# An antibody Fv against Activator of Hsp90 ATPase homolog 1-like protein

The antibody covers a two-part surface on Activator of Hsp90 ATPase homolog 1-like protein from Chitinophagaceae. Strands present a largely nonpolar patch of proline, glycine and isoleucine, bordered by an arginine. Beside them, a run of acidic residues leads from a loop into a helix.

Target sequence: MMLGLLSEMEEAVIEKSIGINAGPDRVWKVLTVPALMLQWMGEPEMKLEVVTQWKVGLPLVIRGVHHLLFENRGIVLAADPGRRLQYSQLSSLSRLEEEDSNYSVFEFLLTPDGTQTRLSLTIKGFPADTIYRHLAFYWNTTVLKIKQVAESEAADALV

Starting Fv: VH: QVQLVQSGAEVKKPGASVKVSCKASGYTLTVGQMHWVRQAPGQGLEWMGRIGLSSGKTKYAPRLQDRVTMTRDTSTSTVYMELSSLRSEDTAVYYCASHVIAGFYWGQGTTVTVSS VL: DVVMTQSPLSLPVTLGQPASISCKSSQSLLHSNGNNYLNWFQQRPGQSPRRLIYQASNRDPGVPDRFSGSGSGTDFTLKISRVEAEDVGVYYCLQSHSYPWLFGQGTRLEIK

Folding the sequences together gives this model.
Amino acid sequence: MMLGLLSEMEEAVIEKSIGINAGPDRVWKVLTVPALMLQWMGEPEMKLEVVTQWKVGLPLVIRGVHHLLFENRGIVLAADPGRRLQYSQLSSLSRLEEEDSNYSVFEFLLTPDGTQTRLSLTIKGFPADTIYRHLAFYWNTTVLKIKQVAESEAADALV
Amino acid sequence: QVQLVQSGAEVKKPGASVKVSCKASGYTLTVGQMHWVRQAPGQGLEWMGRIGLSSGKTKYAPRLQDRVTMTRDTSTSTVYMELSSLRSEDTAVYYCASHVIAGFYWGQGTTVTVSS
Amino acid sequence: DVVMTQSPLSLPVTLGQPASISCKSSQSLLHSNGNNYLNWFQQRPGQSPRRLIYQASNRDPGVPDRFSGSGSGTDFTLKISRVEAEDVGVYYCLQSHSYPWLFGQGTRLEIK
């Protein structure tokens, strides 16, 4: 389906939800501590680097190598520990200019459920159908990787 | 907190050029856009243009595109706006403003006075 | 170019009462992504402007919740639920949908 058709049918959205057998504070660390983020974001050969202060209004930059050097750049929109993380992202690989309409906005909500956490991810803003399809494919499996890192004690040892 | 500090006031003669700097502190200018907006005495806001902080690409207001140049120096977190062939109607306060989706942070303004 | 028209241009308001400012564009500001690229700015006397609202209805960080934006397409409204003395100043809408970006003429809010 082309992006133009999605705009005519209302805003396109990616939604993922997963139950994690860990508390919200643990899930928060997995989402925000760079060494833990590197365990679910990509493969070691990509040499990913996360540069951020996790402060609203300040940058989030993810650098890496995937055949070519790339940078995903955006701004932290919300950072409420253990509850809500929101940021924008635009990849240099898209070759799109830094227009607001070219960014995707990611939102993670952490809802306590007893000793567990429900992680809800919402992604909005897709300037091209190829970006939508790539993000949908990537995040189908990536929420499972986040769950695995959050539930693993060995992940902390590597930090 | 993002703070933008602009260069000091300028007095120029018609036909000269002015170059105003805008430096960020506590923040590296690597994401979003830097805009320039001017305000003539007693008047409203006039958008002059912007530069993409990652790409360096510019867009200028058509009325000014022949005379305005915007550049950036990422190593010093500084953006420059240069306006050439100054006229008396260019007398204004010139603001830089850093723009990201949820943020719009303004410099203190630089007064440029063009008089013979 | 997109023409931006504000009304009223002068708005005297009694302290504690609501205020409403209209902004109309000559072309739709609704992007194909579902967002309206309309912004509201406040400029207090002697100060730099400050953005209040982006994408028609989202408040910038630190903006009090008595400010709200609404509208879509060509018609937009900024509302202040209870005007306070610190709200005195000039309010501008700005379309950021298409280049060149253009401000409205401004609405001067005063306490009467």

All structures and outcomes here are computed, and no binding has been tested by experiment. HC and LC mark the antibody's heavy and light chains, each numbered sequentially, and residues without either label belong to the target.

At the start, HC Tyr27, HC Val31 and HC Val100 cover the patch around Pro59 and Ile75. The acidic run, Glu97 to Asp100, meets all three heavy-chain binding loops (CDRs) and two light-chain tyrosines.

## HC Y27F / LC Y99R

The first candidate, HC Y27F with LC Y99R, ranks far worse than the starting design. HC Tyr27 originally rests on Leu58 and Pro59, while LC Tyr99 lies against Glu99 and hydrogen-bonds to it. Arginine might seem a natural partner for glutamate, but the model finds no reliable pose, and either substitution could be responsible.

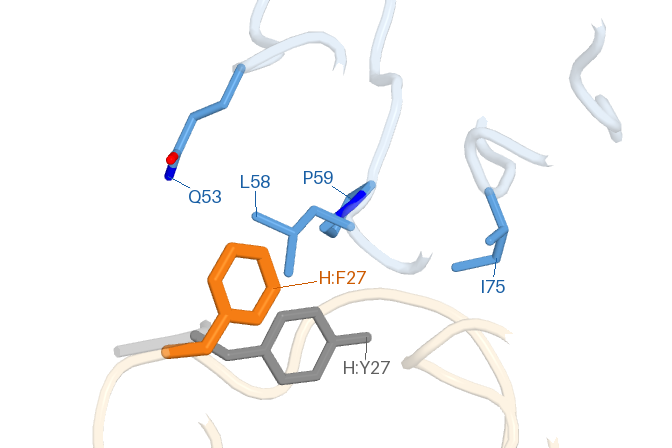
HC Y27F near Leu58 and Pro59, with the old side chain gray, the new one orange and target residues blue. The close-ups each come from a single predicted structure, whose polar contacts are dashed; the text goes by what most predictions agree on, which may be fewer bonds.

## HC S54D/Y105T

HC S54D/Y105T leaves the ranking about level and is not kept. HC Asp54 replaces serine's hydrogen bond to Arg73 with a salt bridge, but brings its negative charge close to Glu98, so attraction and repulsion may cancel. The faint contact of HC Tyr105 with Gly57 disappears, as does that of HC Tyr27 with Leu58.

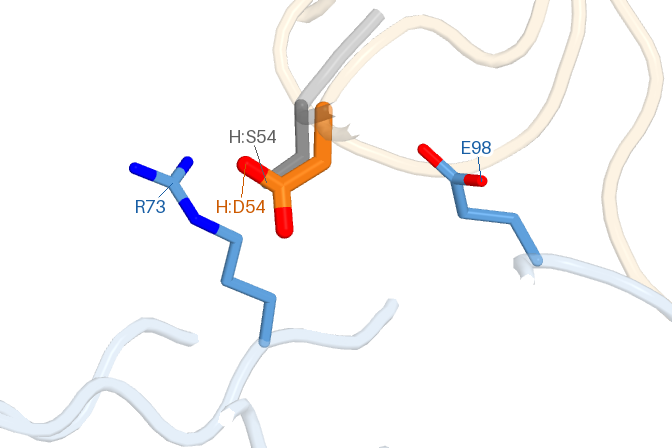
HC S54D with Arg73 and Glu98.

## HC R50N / LC Y37L

Combining HC R50N with LC Y37L gives a far worse rank. Asparagine cannot reproduce arginine's salt bridges to Glu97 and Glu99, and leucine lacks the ring that lies on Asp100 and Ser101. Either loss, or both, may explain why the Fv cannot be placed with confidence.

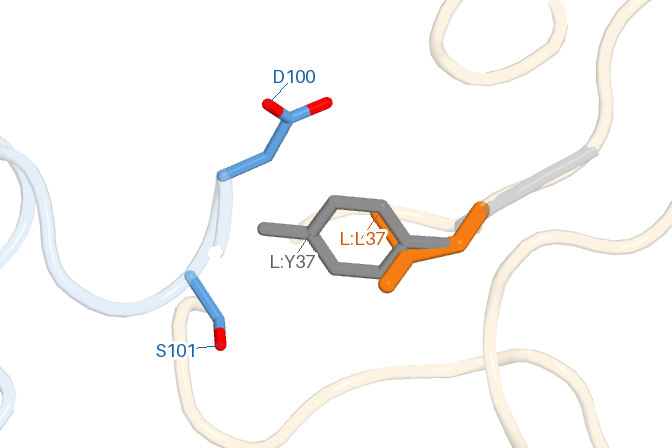
LC Y37L laid onto the earlier pose, beside Asp100 and Ser101.

## HC S54Y

On its own, HC S54Y ranks worse than the starting design. Tyrosine lies against Arg73, Ser92 and Glu98 and retains the backbone hydrogen bond to Glu98, but serine's bond to Arg73 is gone. The pose shifts and HC Tyr27 leaves Leu58, suggesting that the ring fits only by displacing the Fv.

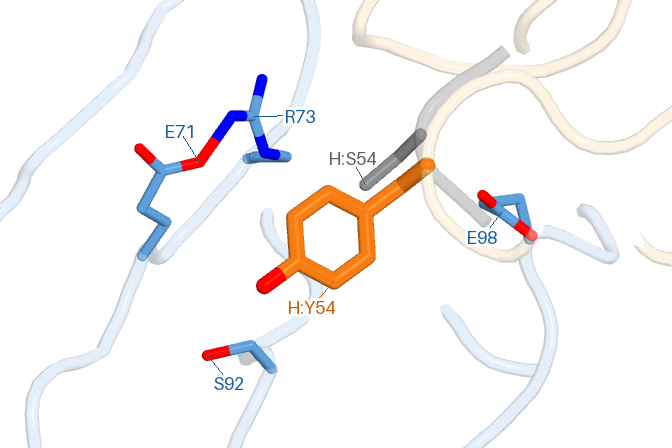
HC S54Y among Arg73, Ser92 and Glu98.

## HC Q33L/M34A

HC Q33L/M34A ranks better and becomes the running best. In CDR-H1, glutamine's hydrogen bonds to Glu99 and the Glu98 backbone give way to leucine packing against Glu98. The HC Leu53 backbone gains a hydrogen bond to Glu98, while HC Ser54 stops packing there and HC Lys57 loses its salt bridge to Glu97.

Glutamate has a hydrocarbon stem beneath its charge, which leucine may cover well. HC residue 34 makes no lasting target contact in either form, but it could influence the loop's shape, so the credit belongs to the pair.

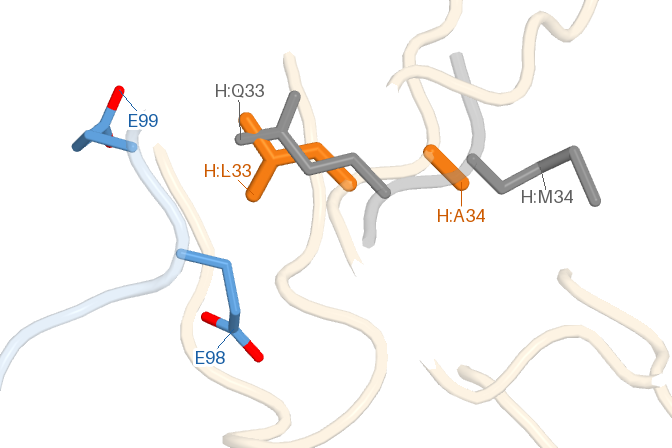
HC Q33L/M34A with Glu98 and Glu99.

## HC L33F

With HC L33F, the candidate ranks far worse than the new running best and has no dependable pose. The rigid ring is probably too large for the space that leucine occupies against Glu98.

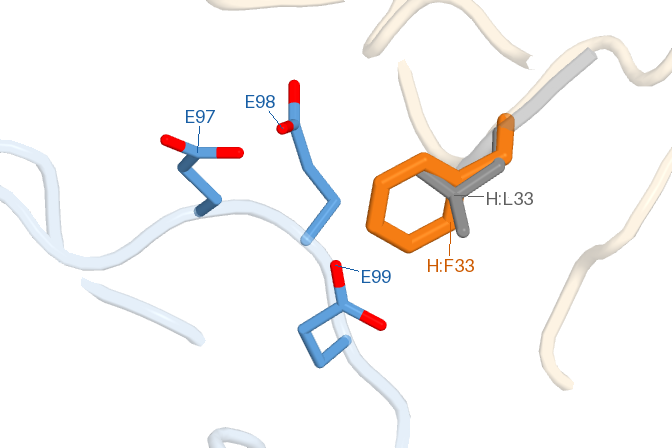
HC L33F laid onto the earlier pose, beside Glu97, Glu98 and Glu99.

## HC G32R

HC G32R also ranks far worse. Glycine only grazes Glu98 and Tyr103, and with arginine the binding mode becomes uncertain. There may be no room for a long side chain, or the loop may need glycine's flexibility.

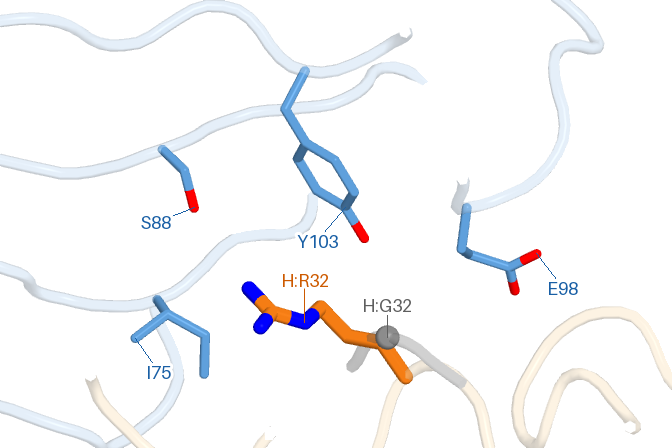
HC G32R laid onto the earlier pose, among Ile75, Ser88, Glu98 and Tyr103.

## HC L53K/S55H

The CDR-H2 pair HC L53K/S55H ranks far worse than the running best. HC Lys53 lies along Glu98 and forms a salt bridge with Asp100, and HC Ser54 gains a hydrogen bond to Glu98. However, both substituted positions lose their hydrogen bonds to Glu98, which the histidine scarcely reaches, and HC Lys57 leaves Glu97. The new charge pair apparently cannot repay these losses.

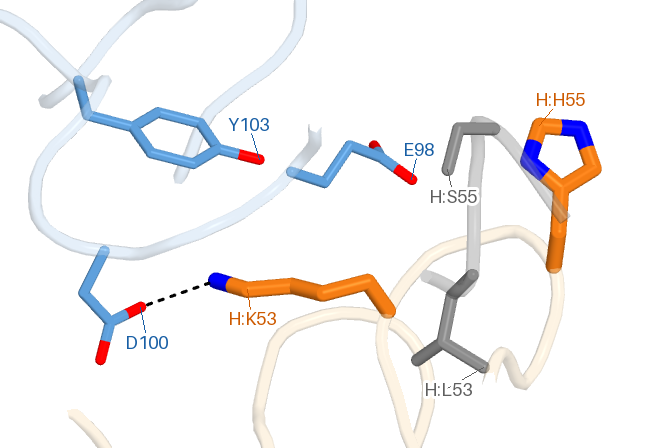
HC L53K/S55H with Glu98, Asp100 and Tyr103.

## HC F104Q

The rank is essentially unchanged by HC F104Q, which is not carried forward. Neither side chain at this CDR-H3 position holds a contact with the target, consistent with the neutral result.

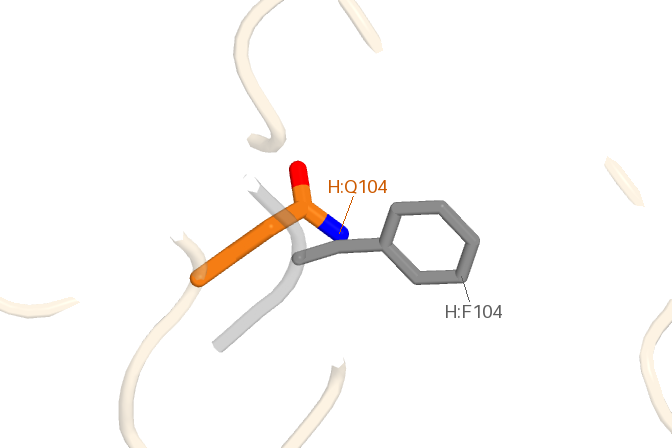
HC F104Q, with no target residue near enough to draw.

## HC I101K

HC I101K yields a far worse rank. Isoleucine sits against Asp100 and Tyr103, whereas the lysine candidate has no trustworthy pose. Despite the neighbouring acid, this site seems to prefer compact nonpolar packing to a positive charge.

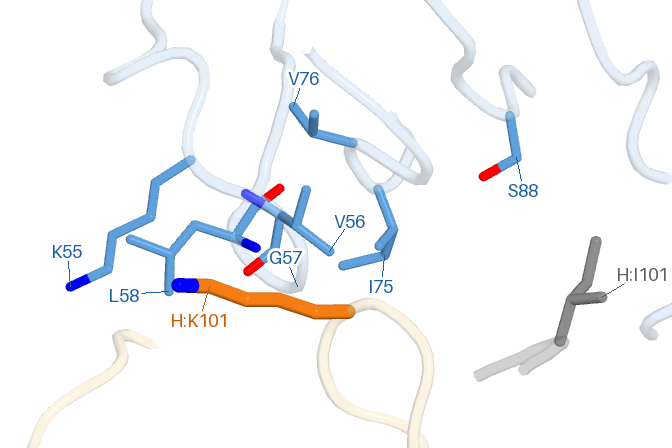
HC I101K laid onto the earlier pose, with target residues including Val56, Gly57 and Ile75.

## HC L33R/I101V

Together, HC L33R/I101V rank far worse. Arginine replaces the leucine on Glu98, and valine shortens the side chain on Asp100 and Tyr103. No clear pose emerges, so possible crowding at one site cannot be separated from lost packing at the other.

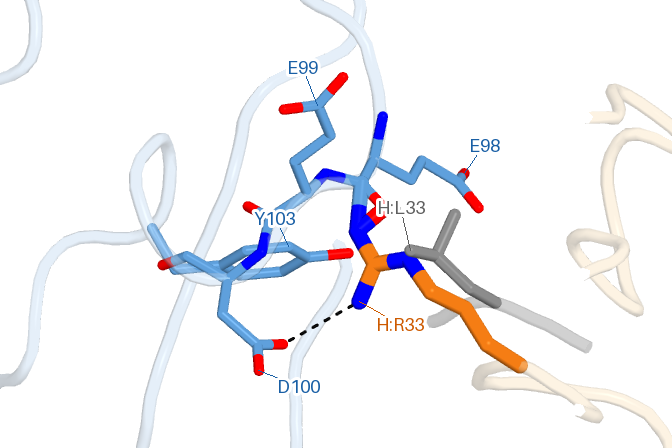
HC L33R with Glu98, Glu99, Asp100 and Tyr103.

## HC L33S

HC L33S ranks worse than the running best. Serine hardly reaches Glu98, and hydrogen bonds from HC Leu53 to Glu98 and HC Ser54 to Arg73 are lost. Gains elsewhere, including a bond from HC Arg50 to the Glu98 backbone, do not make up the difference. This single substitution suggests that leucine's bulk is useful.

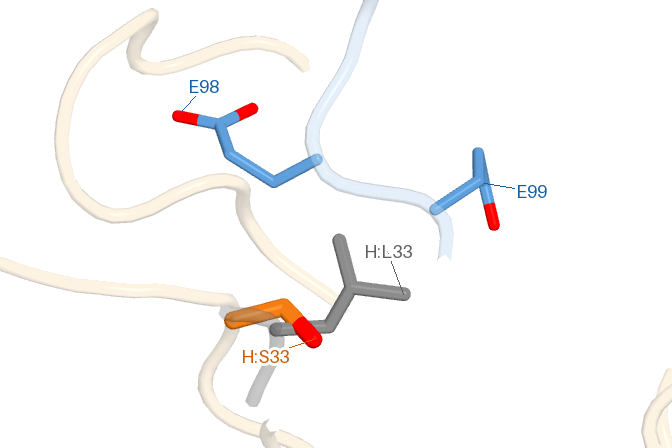
HC L33S beside Glu98 and Glu99.

## HC V31W

HC V31W ranks better and joins HC Q33L/M34A in the running best. Valine covers Pro59, Gly74 and Ile75; tryptophan gives up Ile75 but extends to Val61 and Arg73. Its broad ring plausibly suits a surface where Gly74, having no side chain, leaves room.

Nearby, HC Leu33 now reaches Glu99 as well. Hydrogen bonds to Glu98 pass from the backbones of HC Leu53 and HC Ser54 to the HC Gly32 backbone and the HC Ser54 side chain, which releases Arg73.

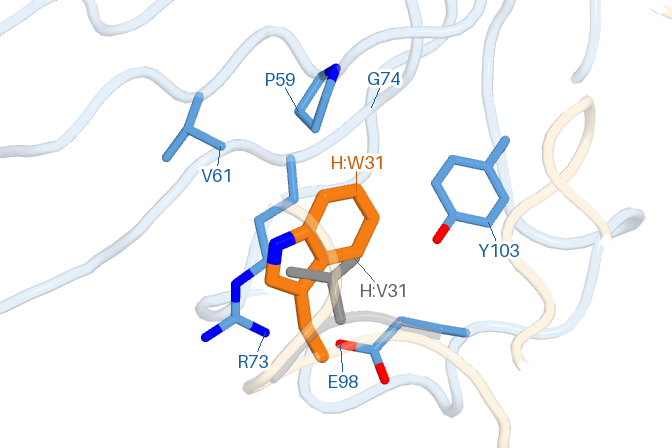
HC V31W with Pro59, Val61, Arg73 and Gly74, the old binder laid onto the new pose.

## HC V100S

Against this running best, HC V100S ranks far worse. Valine rests on Ile75, and the smaller, polar serine leaves the complex without a reliable pose. This nonpolar contact may matter particularly now that HC residue 31 no longer covers Ile75.

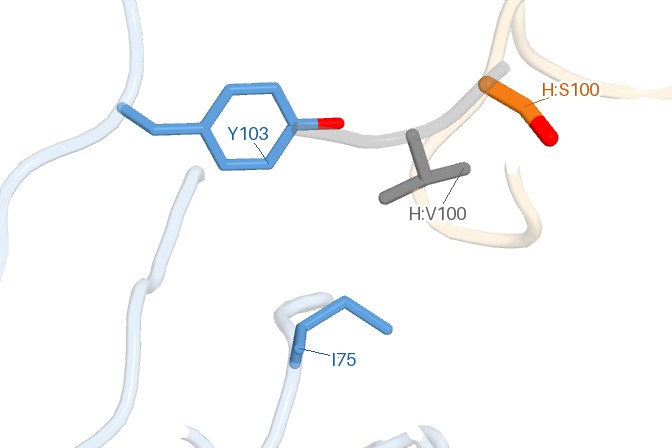
HC V100S beside Ile75 and Tyr103.

## HC G103V

HC G103V ranks about the same, so glycine stays. Valine adds packing against Gly57 and Ile75 where glycine has none, and HC Ser54 regains its bond to Arg73. The loss of a hydrogen bond between HC Tyr105 and the Gly57 backbone may offset these gains.

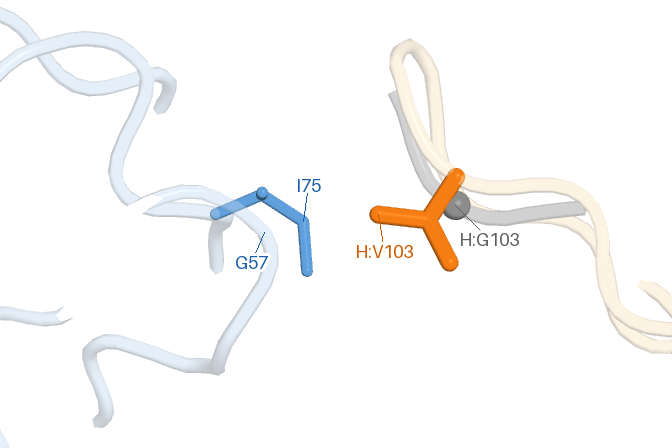
HC G103V with Gly57 and Ile75.

## HC L33V / LC G34F

The candidate carrying HC L33V and LC G34F ranks worse. Valine only brushes Glu98, where leucine covers both Glu98 and Glu99. LC Phe34 reaches Glu10 and Glu11, which glycine does not, and hydrogen bonds form from HC Ser54 to Arg73 and HC Ala102 to Gly57. Yet HC Trp31 loses Val61, HC Val100 loses Ile75 and HC Tyr105 loses Gly57. The added contacts appear to be worth less than those given up.

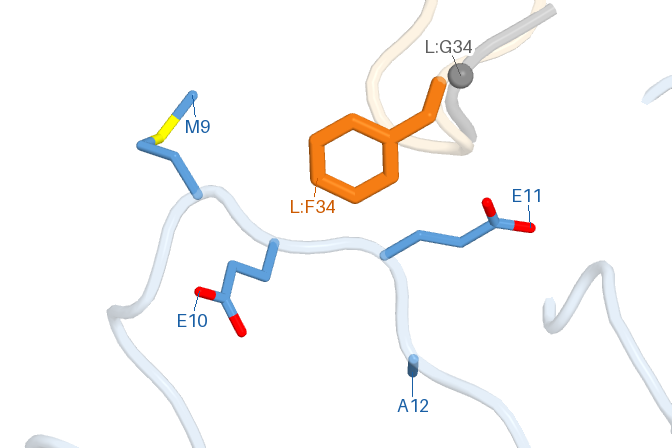
LC G34F beside Met9, Glu10, Glu11 and Ala12.

## HC S54Y/V100S

HC S54Y/V100S ranks far worse. It removes both the serine that bonds to Glu98 and the valine on Ile75, and the Fv has no convincing placement. Each substitution is unfavorable in an earlier candidate, and combining them brings no rescue.

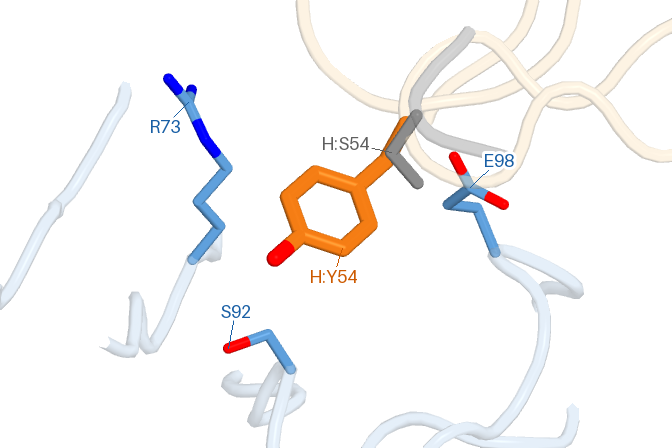
HC S54Y with Arg73, Ser92 and Glu98.

## The final design and what the target wants

The best design overall carries HC V31W/Q33L/M34A. It ranks far better than the start, and its interface is predicted with confidence.

Final Fv: VH: QVQLVQSGAEVKKPGASVKVSCKASGYTLTWGLAHWVRQAPGQGLEWMGRIGLSSGKTKYAPRLQDRVTMTRDTSTSTVYMELSSLRSEDTAVYYCASHVIAGFYWGQGTTVTVSS VL: DVVMTQSPLSLPVTLGQPASISCKSSQSLLHSNGNNYLNWFQQRPGQSPRRLIYQASNRDPGVPDRFSGSGSGTDFTLKISRVEAEDVGVYYCLQSHSYPWLFGQGTRLEIK

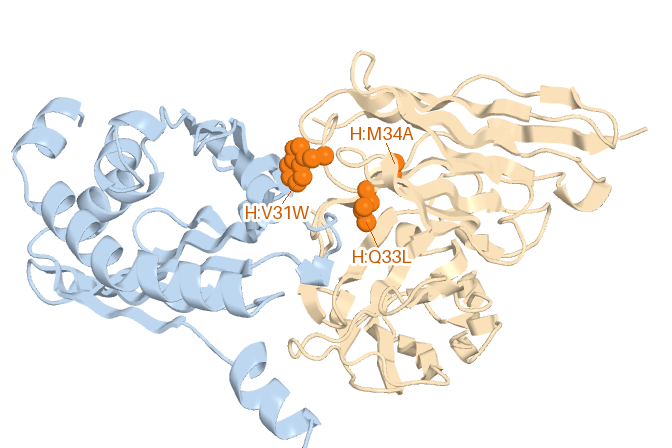
The final complex, with the target pale blue, the binder pale orange and side chains that differ from the start as orange spheres.

Over the strands, the predictions favor nonpolar cover: a broad aromatic ring at HC 31 spanning Pro59, Val61, Arg73 and Gly74, and valine at HC 100 on Ile75. Along the acidic run they favor medium-sized aliphatic side chains, with leucine at HC 33 on Glu98 and Glu99 and isoleucine at HC 101 against Asp100 and Tyr103.

Around this packing, the favored design keeps glycine at HC 32, small hydrogen-bonding residues at HC 54 and 55, the salt bridges of HC Arg50, and tyrosines at LC 37 and 99. The evidence for HC 50, HC 55 and both tyrosines comes only from paired substitutions.

The predictions argue against rings at HC 33 or 54, shrinking HC 33, and polar replacements at HC 100 or 101. They also discourage adding positive charge simply because the surface is acidic: every candidate that introduces lysine or arginine, alone or in a pair, ranks far worse.